Designing a nanobody against a Bacteroidota DUF4304 domain-containing protein

The surface this nanobody covers on the DUF4304 domain-containing protein is mostly a helical stretch near the C-terminus, where two tryptophans sit among lysines and an arginine. Lysines from a nearby strand and loop complete the patch. All structures and outcomes here come from computation, and none has been measured.

Target sequence: MMTMLSNDVLKHFGFLVNEFGFVKLPEYHYVREIHNEFAGGGMIIKLTYDGGFWLNILVPKFDISPILNGEKRTVDYDNSLFKVYDLGNLDLDKKIYNAVSIENFSEKELWYYARLLRENPEILKGDLRKLKWKFWLLKKLRLR

Starting nanobody: EVQLVESGGGLVQAGGSLRLSCVASGIDIEYHVLAWYRQPPGNERDWVATIFDDTIYYADSVKGRFTVSRDNAKNTLYLQMNSLEPEDTATYYCWDDDYDIWGQGTLVTVSS

Predicted structure:
């Protein structure tokens, strides 16, 4: 499971490194969670696995040099020190999700999240304007 | 260190105008989602308006009477309130969505 999980993460999210200049931070385990993180564009893209995947975009409110140096991990900080965008709060496009022929549910989740990022390359370059507006609208309308 | 400080509240007669300011320190608010809320006495906090980039949305109850603006050089958010009604009486708060922080509020009292 751990080897397959790590391979699947790199398979679907390696484009962050290869195409957008992100840095892959070392995988780590915290309690029952497996964390894989990519730093770039002024943000950290964080995949957390605990029976399923969560994708968060973390925008730090502080200098992340200790995280980049390997001295600290994102879980070592209070969540209030990041603006957090939980992409699991977006409505699932069931038509797209159900059309893909990936049988493993965890890999299918990775594929879907990677697709969301690929469709919005401005986010990966640090332009968060559409993301901020979308999450504000969700909050205002109390969707999710 | 990071603060939002509202000012400009006070007592005004119905039909009057006030301009509220929210000065930010410790952060640069230029590309933040910023909002005004108000809390009428004895009631919950209500959304008034939001500004993001060049887009501004208003609650129906203030549309046409209130105007939001931002001065990036002064790191300040403004709320221009015209044609004030007694129902506008509230403590007005500014809020920064990017940092999840509130100001301490400024009281506006509209007398009939």
């Amino acid at each position: 499971m751990m080897t397959m999980l790590s391979n699947d993460v790199l398979k679907h999210f390696g484009f962050l490194v290869n195409e957008f200049g992100f840095v892959k931070l070392p995988e780590y385990h915290y309690v029952r969670e497996i964390h894989n993180e990519f730093a770039g564009g002024g943000m950290i893209i964080k995949l957390t696995y605990d029976g399923g995947f969560w994708l968060n975009i973390l925008v730090p409110k502080f200098d992340i040099s200790p995280i980049l140096n390997g001295e600290k991990r994102t879980v070592d900080y209070d969540n209030s020190l990041f603006k957090v965008y939980d992409l699991g709060n977006l409505d699932l496009d069931k038509k797209i999700y159900n059309a893909v022929s990936i049988e493993n549910f965890s890999e299918k989740e990775l594929w879907y999240y990677a697709r969301l990022l690929r469709e919005n390359p401005e986010i990966l370059k640090g332009d968060l304007r559409k993301l901020k507006w979308k999450f504000w609208l969700l909050k205002k309308l109390r969707l999710r | 260190e990071v603060q939002l400080v509202e000012s400009g509240g006070g007592l005004v007669q119905a039909g009057g105008s006030l301009r509220l300011s929210c000065v930010a320190s410790g952060i640069d608010i230029e590309y933040h989602v910023l909002a005004w809320y108000r809390q009428p006495p004895g009631n919950e906090r209500d959304w008034v308006a939001t500004i993001f980039d060049d887009t501004i949305y208003y609650a129906d109850s203030v549309k046409g009477r209130f105007t939001v603006s931002r001065d990036n050089a002064k790191n300040t958010l403004y709320l221009q309130m015209n044609s004030l009604e007694p129902e506008d009486t509230a403590t007005y708060y500014c809020w920064d969505d990017d940092y999840d922080i509130w100001g301490q509020g400024t009281l506006v009292t509209v007398s009939s």

Numbering is sequential along each chain, not an antibody scheme. At the start, binder V33, W47 and T50 rest against target W136, while CDR2's F52 and Y57 cover target W133. CDR3 reaches target K61, K83, K132 and K139. Each design makes two swaps in the best design so far, and they carry forward only if it comes out ahead.

1. The D97->S, Y99->G variant shows reduced predicted binding. In CDR3, D97 forms salt bridges with target K83 and K139, and Y99 lies against target K61. Serine gives up the charge and glycine the whole side chain. The model cannot place this variant reliably, and either loss could be responsible.

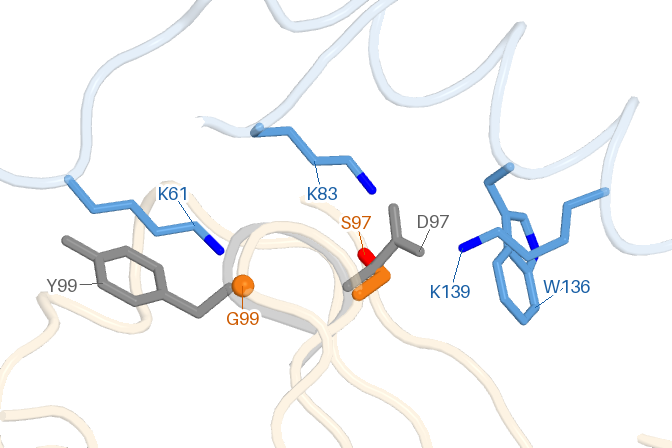
D97->S and Y99->G overlaid on the earlier pose near target K61, K83 and K139, with old side chains gray, new ones orange and target residues blue. The close-ups each come from a single predicted structure, whose polar contacts are dashed; the discussion ignores those that don't recur across predictions.

2. D98->S with Y99->F is predicted to be unfavorable. CDR3's D98 pairs with target K132, a salt bridge serine cannot make. Phenylalanine only removes the hydroxyl from Y99, so I suspect the lost charge, though there is no dependable pose to check.

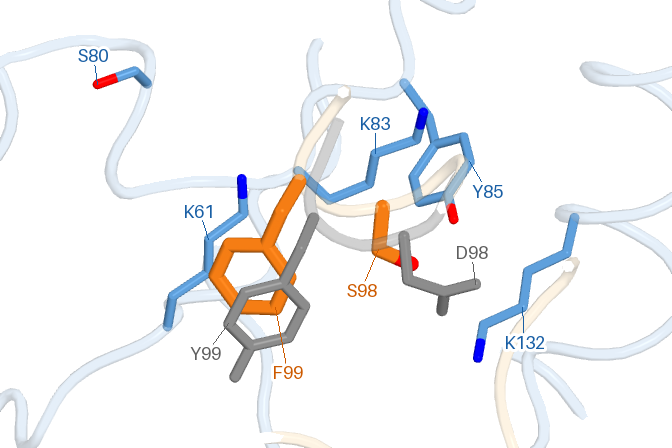
D98->S and Y99->F overlaid on the earlier pose near target K61, K83 and K132.

3. Carrying Y57->L and Y99->W, the binder far outperforms the starting design in predicted binding. In CDR2, Y57 touches only target W133, whereas leucine reaches both W133 and W136. W99 keeps the backbone hydrogen bond and contact with target K61, offering a broader ring to the lysine's hydrocarbon stem. Binder T55 also gains contact with target W133, and D97 with W136. A snugger fit is the likely explanation, and both swaps carry forward.

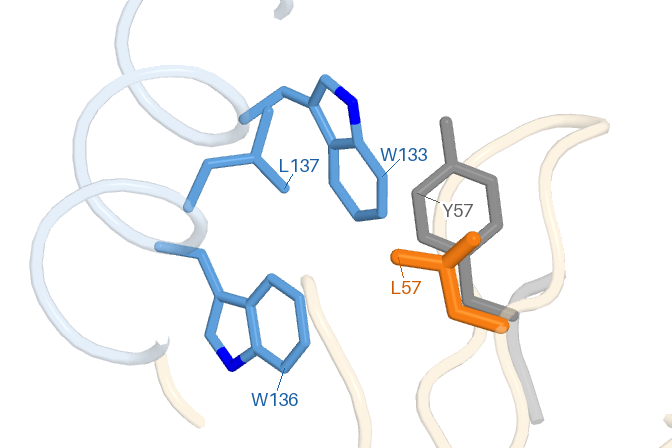
Y57->L beside target W133, W136 and L137.

4. With L57->R and D98->H, affinity is estimated to be far lower than that of the best design so far. Arginine replaces a hydrophobic contact to the target tryptophans, and histidine removes the acid facing target K132. No reliable pose emerges, but both shift the charge toward positive against an already basic surface.

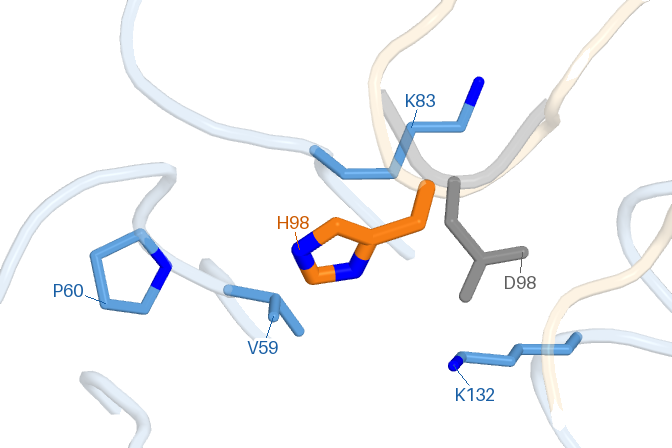
D98->H near target K83 and K132.

5. W99->Y and D100->N together make for a predicted loss in binding. Tyrosine keeps the same kinds of contact with target K61. Next door in CDR3, D100 has a salt bridge to target K83, while asparagine only grazes K83 and K139. That lost pairing probably matters, although the smaller ring may contribute.

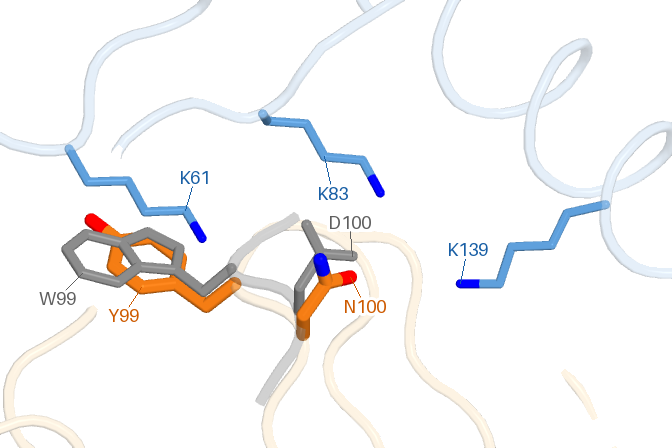
W99->Y and D100->N near target K61, K83 and K139.

6. The F52->D, D98->E variant shows sharply reduced predicted binding. F52 lies across target R129, K132 and W133, and aspartate has no ring to cover them. Glutamate keeps the charge at 98 but lengthens its reach toward K132. The docking becomes uncertain, yet extra acid evidently does not guarantee a gain.

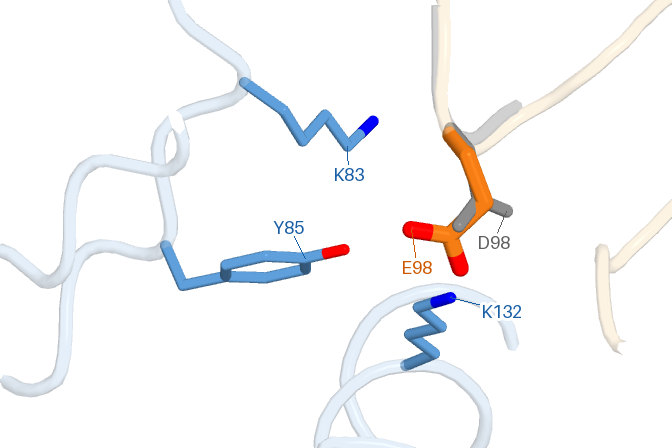
D98->E overlaid on the earlier pose near target K83, Y85 and K132.

7. T50->S with D53->N is computed to be strongly unfavorable. In CDR2, T50 touches both target tryptophans and D53 just brushes target R129. The swaps remove a methyl group and a charge, and leave no trustworthy pose. Those modest contacts do not explain so large a drop.

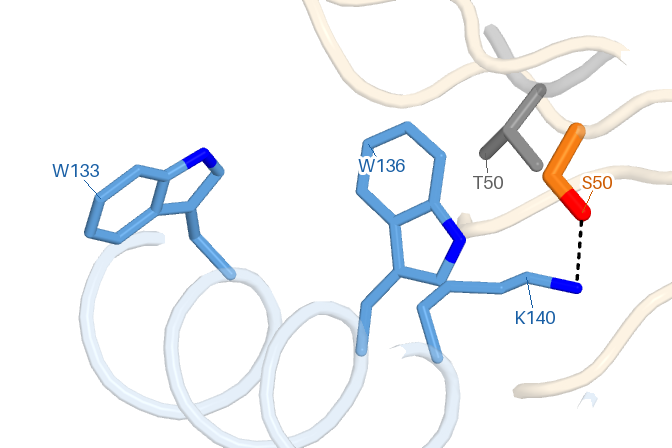
T50->S near target W133, W136 and K140.

8. Carrying Y31->F and H32->K, the binder falls far behind the best design so far in predicted binding. In CDR1, Y31 makes a backbone hydrogen bond to target K132, which H32 only skims. Phenylalanine could in principle keep that bond, so the new lysine near target K132 and R129 is my suspect. The modelled complex is too uncertain to confirm it.

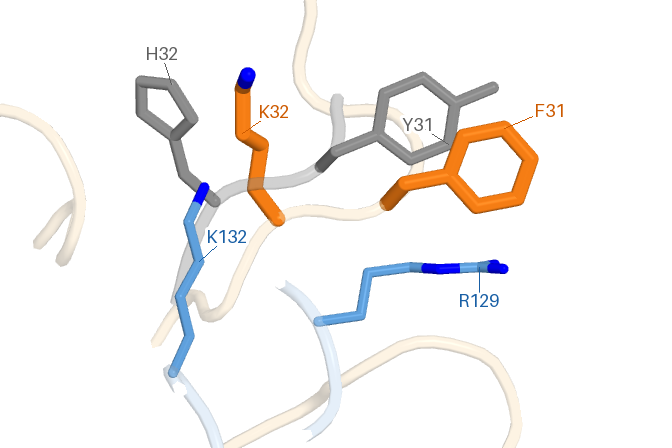
Y31->F and H32->K near target R129 and K132.

9. Affinity with Y31->V and D97->K is estimated to be much lower. Valine puts a branched side chain where the binder's backbone bonds to target K132. Lysine reverses the charge that pairs with target K83 and K139. Repulsion is a plausible reason why no convincing pose appears.

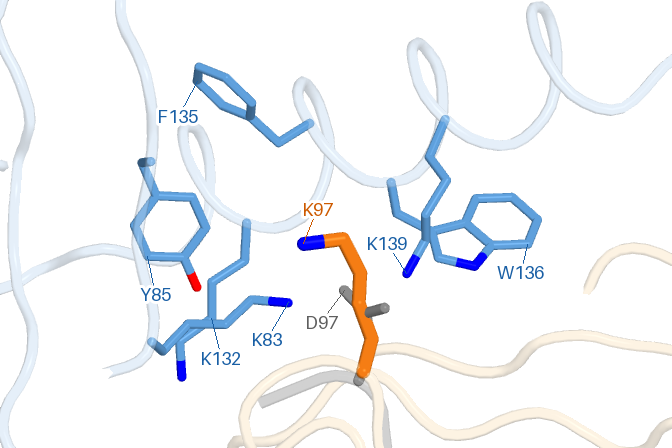
D97->K overlaid on the earlier pose near target K83, W136 and K139.

10. T55->N and D98->L bring a large predicted loss. CDR2's T55 rests against target W133, where asparagine is more polar. Leucine is roughly the shape of aspartate but cannot form its salt bridge with target K132. Either could account for the poorly defined complex.

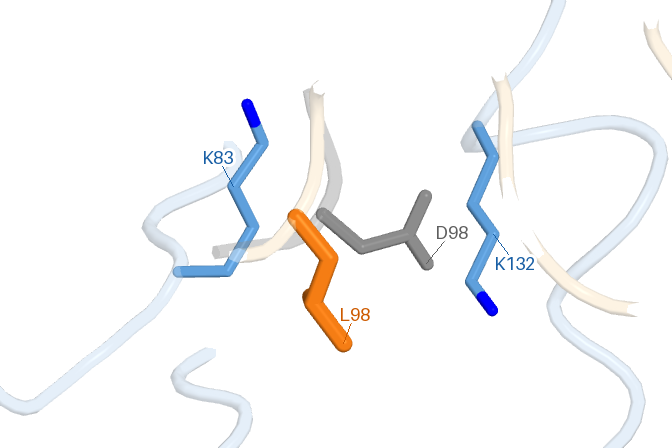
D98->L near target K83 and K132.

11. The V33->Q, T50->I variant shows greatly reduced predicted binding. CDR1's V33 sits against target K132 and W136, and T50 against W133 and W136. Both replacements are bigger and may crowd W136, though the model offers no firm placement.

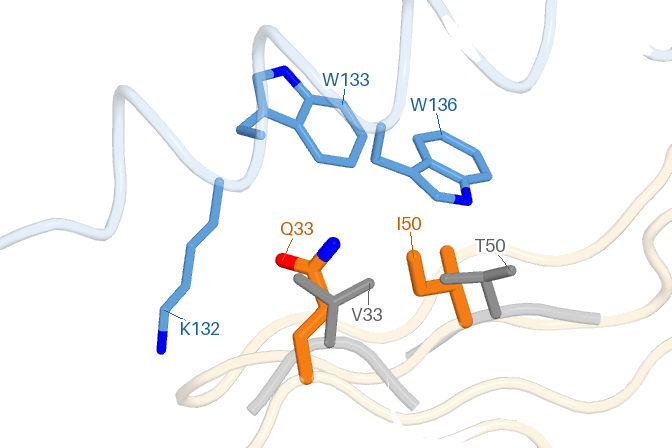
V33->Q and T50->I near target K132, W133 and W136.

12. L57->F with D98->G is predicted to be very unfavorable, and no clear binding mode survives. Phenylalanine returns a ring to the spot by the target tryptophans, while glycine deletes the salt bridge to target K132 and can loosen CDR3. The starting design docks with tyrosine at 57, so glycine looks the likelier cause.

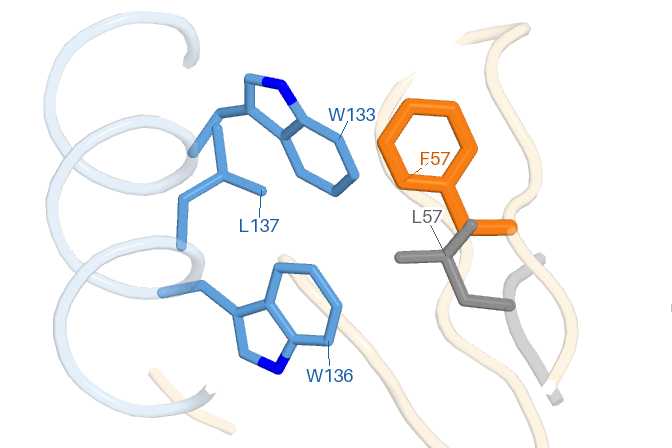
L57->F beside target W133, W136 and L137.

13. Carrying F52->L and W99->R, the binder underperforms the best design so far in predicted binding. Leucine keeps target R129 and W133 but loses K132. Arginine hardly reaches target K61 and lacks the backbone hydrogen bond that W99 makes. Flat rings seem to suit both sites better.

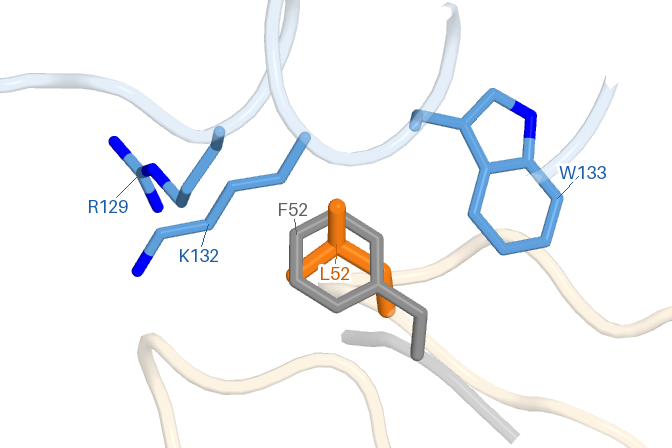
F52->L beside target R129, K132 and W133.

14. For F52->Y with D98->N, estimated affinity is far lower. Tyrosine adds a hydroxyl to the ring lying against target R129, K132 and W133. Asparagine keeps the size of D98 without its charge. The pose is unresolved, but this fits a need for an acid opposite target K132.

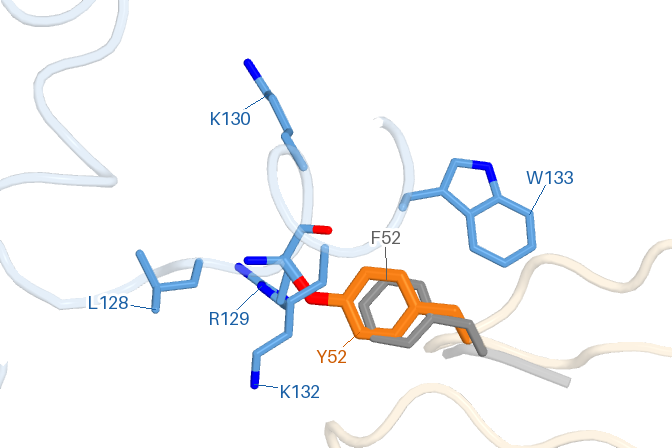
F52->Y near target R129, K132 and W133.

15. Y31->W and D98->F amount to a steep predicted loss. Both add bulk at positions that contact target K132, and phenylalanine removes the salt bridge. With no credible pose, crowding and lost charge cannot be separated.

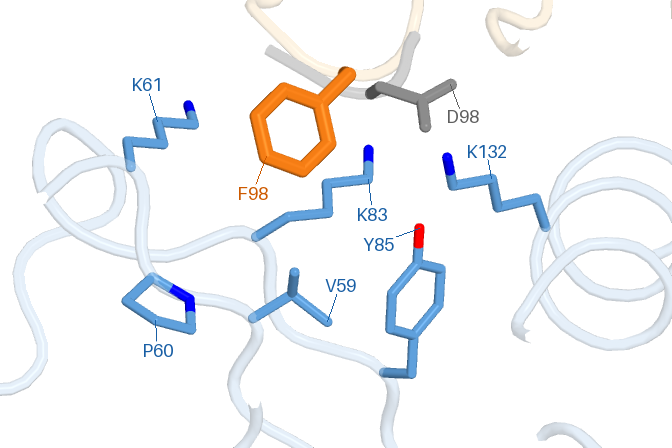
D98->F near target K61, K83 and K132.

16. The Y31->D, F52->H variant shows improved predicted binding. D31 keeps the backbone hydrogen bond to target K132, and its charge may suit the basic surroundings. H52 retains contact with target R129, K132 and W133 and adds a hydrogen bond to the R129 backbone. Elsewhere, binder Y37 meets target W136 and D100 gains a salt bridge to target K61. Both swaps carry forward, with the credit shared.

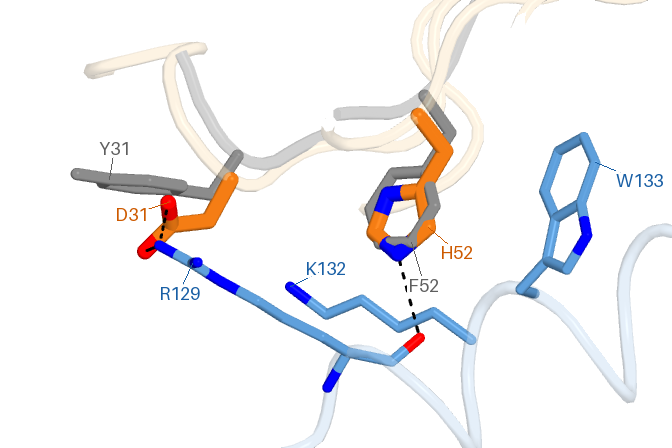
F52->H and Y31->D near target R129, K132 and W133.

17. T50->N with L57->E is predicted to be favorable. N50 keeps threonine's hydrogen bond and contact with target W136 but lets go of W133. E57 still lies against W133, as leucine does, and adds a salt bridge to target K140. Binder A35 now touches W136, and Y37 reaches target L143 and hydrogen bonds to the K140 backbone. These gains apparently outweigh losing H52's hydrogen bond to R129, its contact with K132, and the D100 bridge to K61. Both swaps are kept.

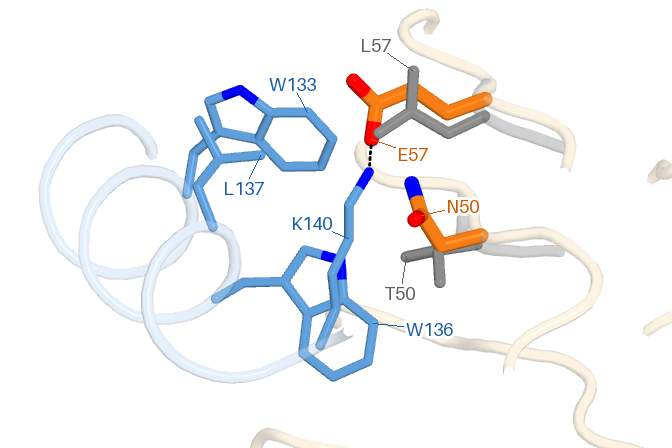
T50->N and L57->E near target W133, W136 and K140.

18. Carrying D31->N and E57->L, the binder lags far behind the best design so far in predicted binding, and cannot be placed reliably. The swaps remove an acid near target K132 and the salt bridge to target K140. Leucine serves well at 57 in earlier designs, so the cause may lie at 31 or in leucine's changed neighbors.

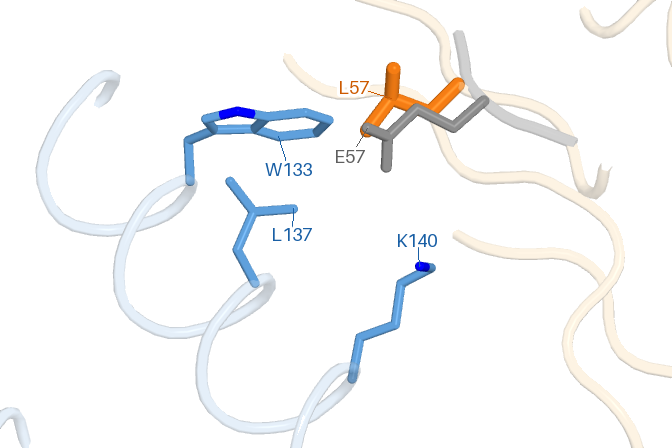
E57->L near target W133, L137 and K140.

The best design overall is number 17, combining Y31->D, T50->N, F52->H, Y57->E and Y99->W. It has a confidently modelled interface and is predicted to bind far better than the start.

Final sequence: EVQLVESGGGLVQAGGSLRLSCVASGIDIEDHVLAWYRQPPGNERDWVANIHDDTIEYADSVKGRFTVSRDNAKNTLYLQMNSLEPEDTATYYCWDDDWDIWGQGTLVTVSS

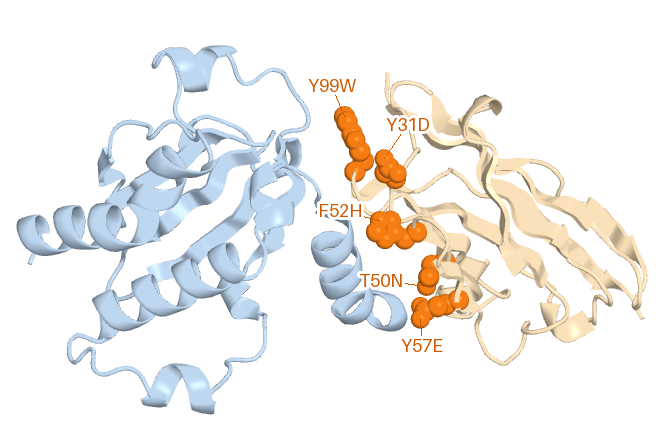
The final complex, with the target pale blue, the binder pale orange and the side chains that differ from the start as orange spheres.

The predictions favor a binder that fits closely around the target's two tryptophans and sets acids against the surrounding positive charges. Target W136 is covered by binder V33, A35, Y37, N50 and W95, and W133 by H52, T55 and E57. That suggests compact side chains at 33 and 50, a modest ring at 52, and a residue at 57 that can touch W133 while pairing with K140.

In CDR3, the predictions favor aspartates at 97 and 100 for target K83 and K139, aspartate at 98 for K132, and a broad aromatic at 99 for K61. Binder D31 bonds to K132 through the backbone, and D53 pairs with target R129. The framework contributes too, with E44 and D46 bridging to target R144 and W47 against K140 and L141.

Avoid adding lysine or arginine, neutralizing the CDR3 acids, or putting bulk at 33 and 50. Every design that replaces D98 fares worse in the predictions, even with glutamate. Because all swaps come in pairs, these preferences for single positions remain inferences.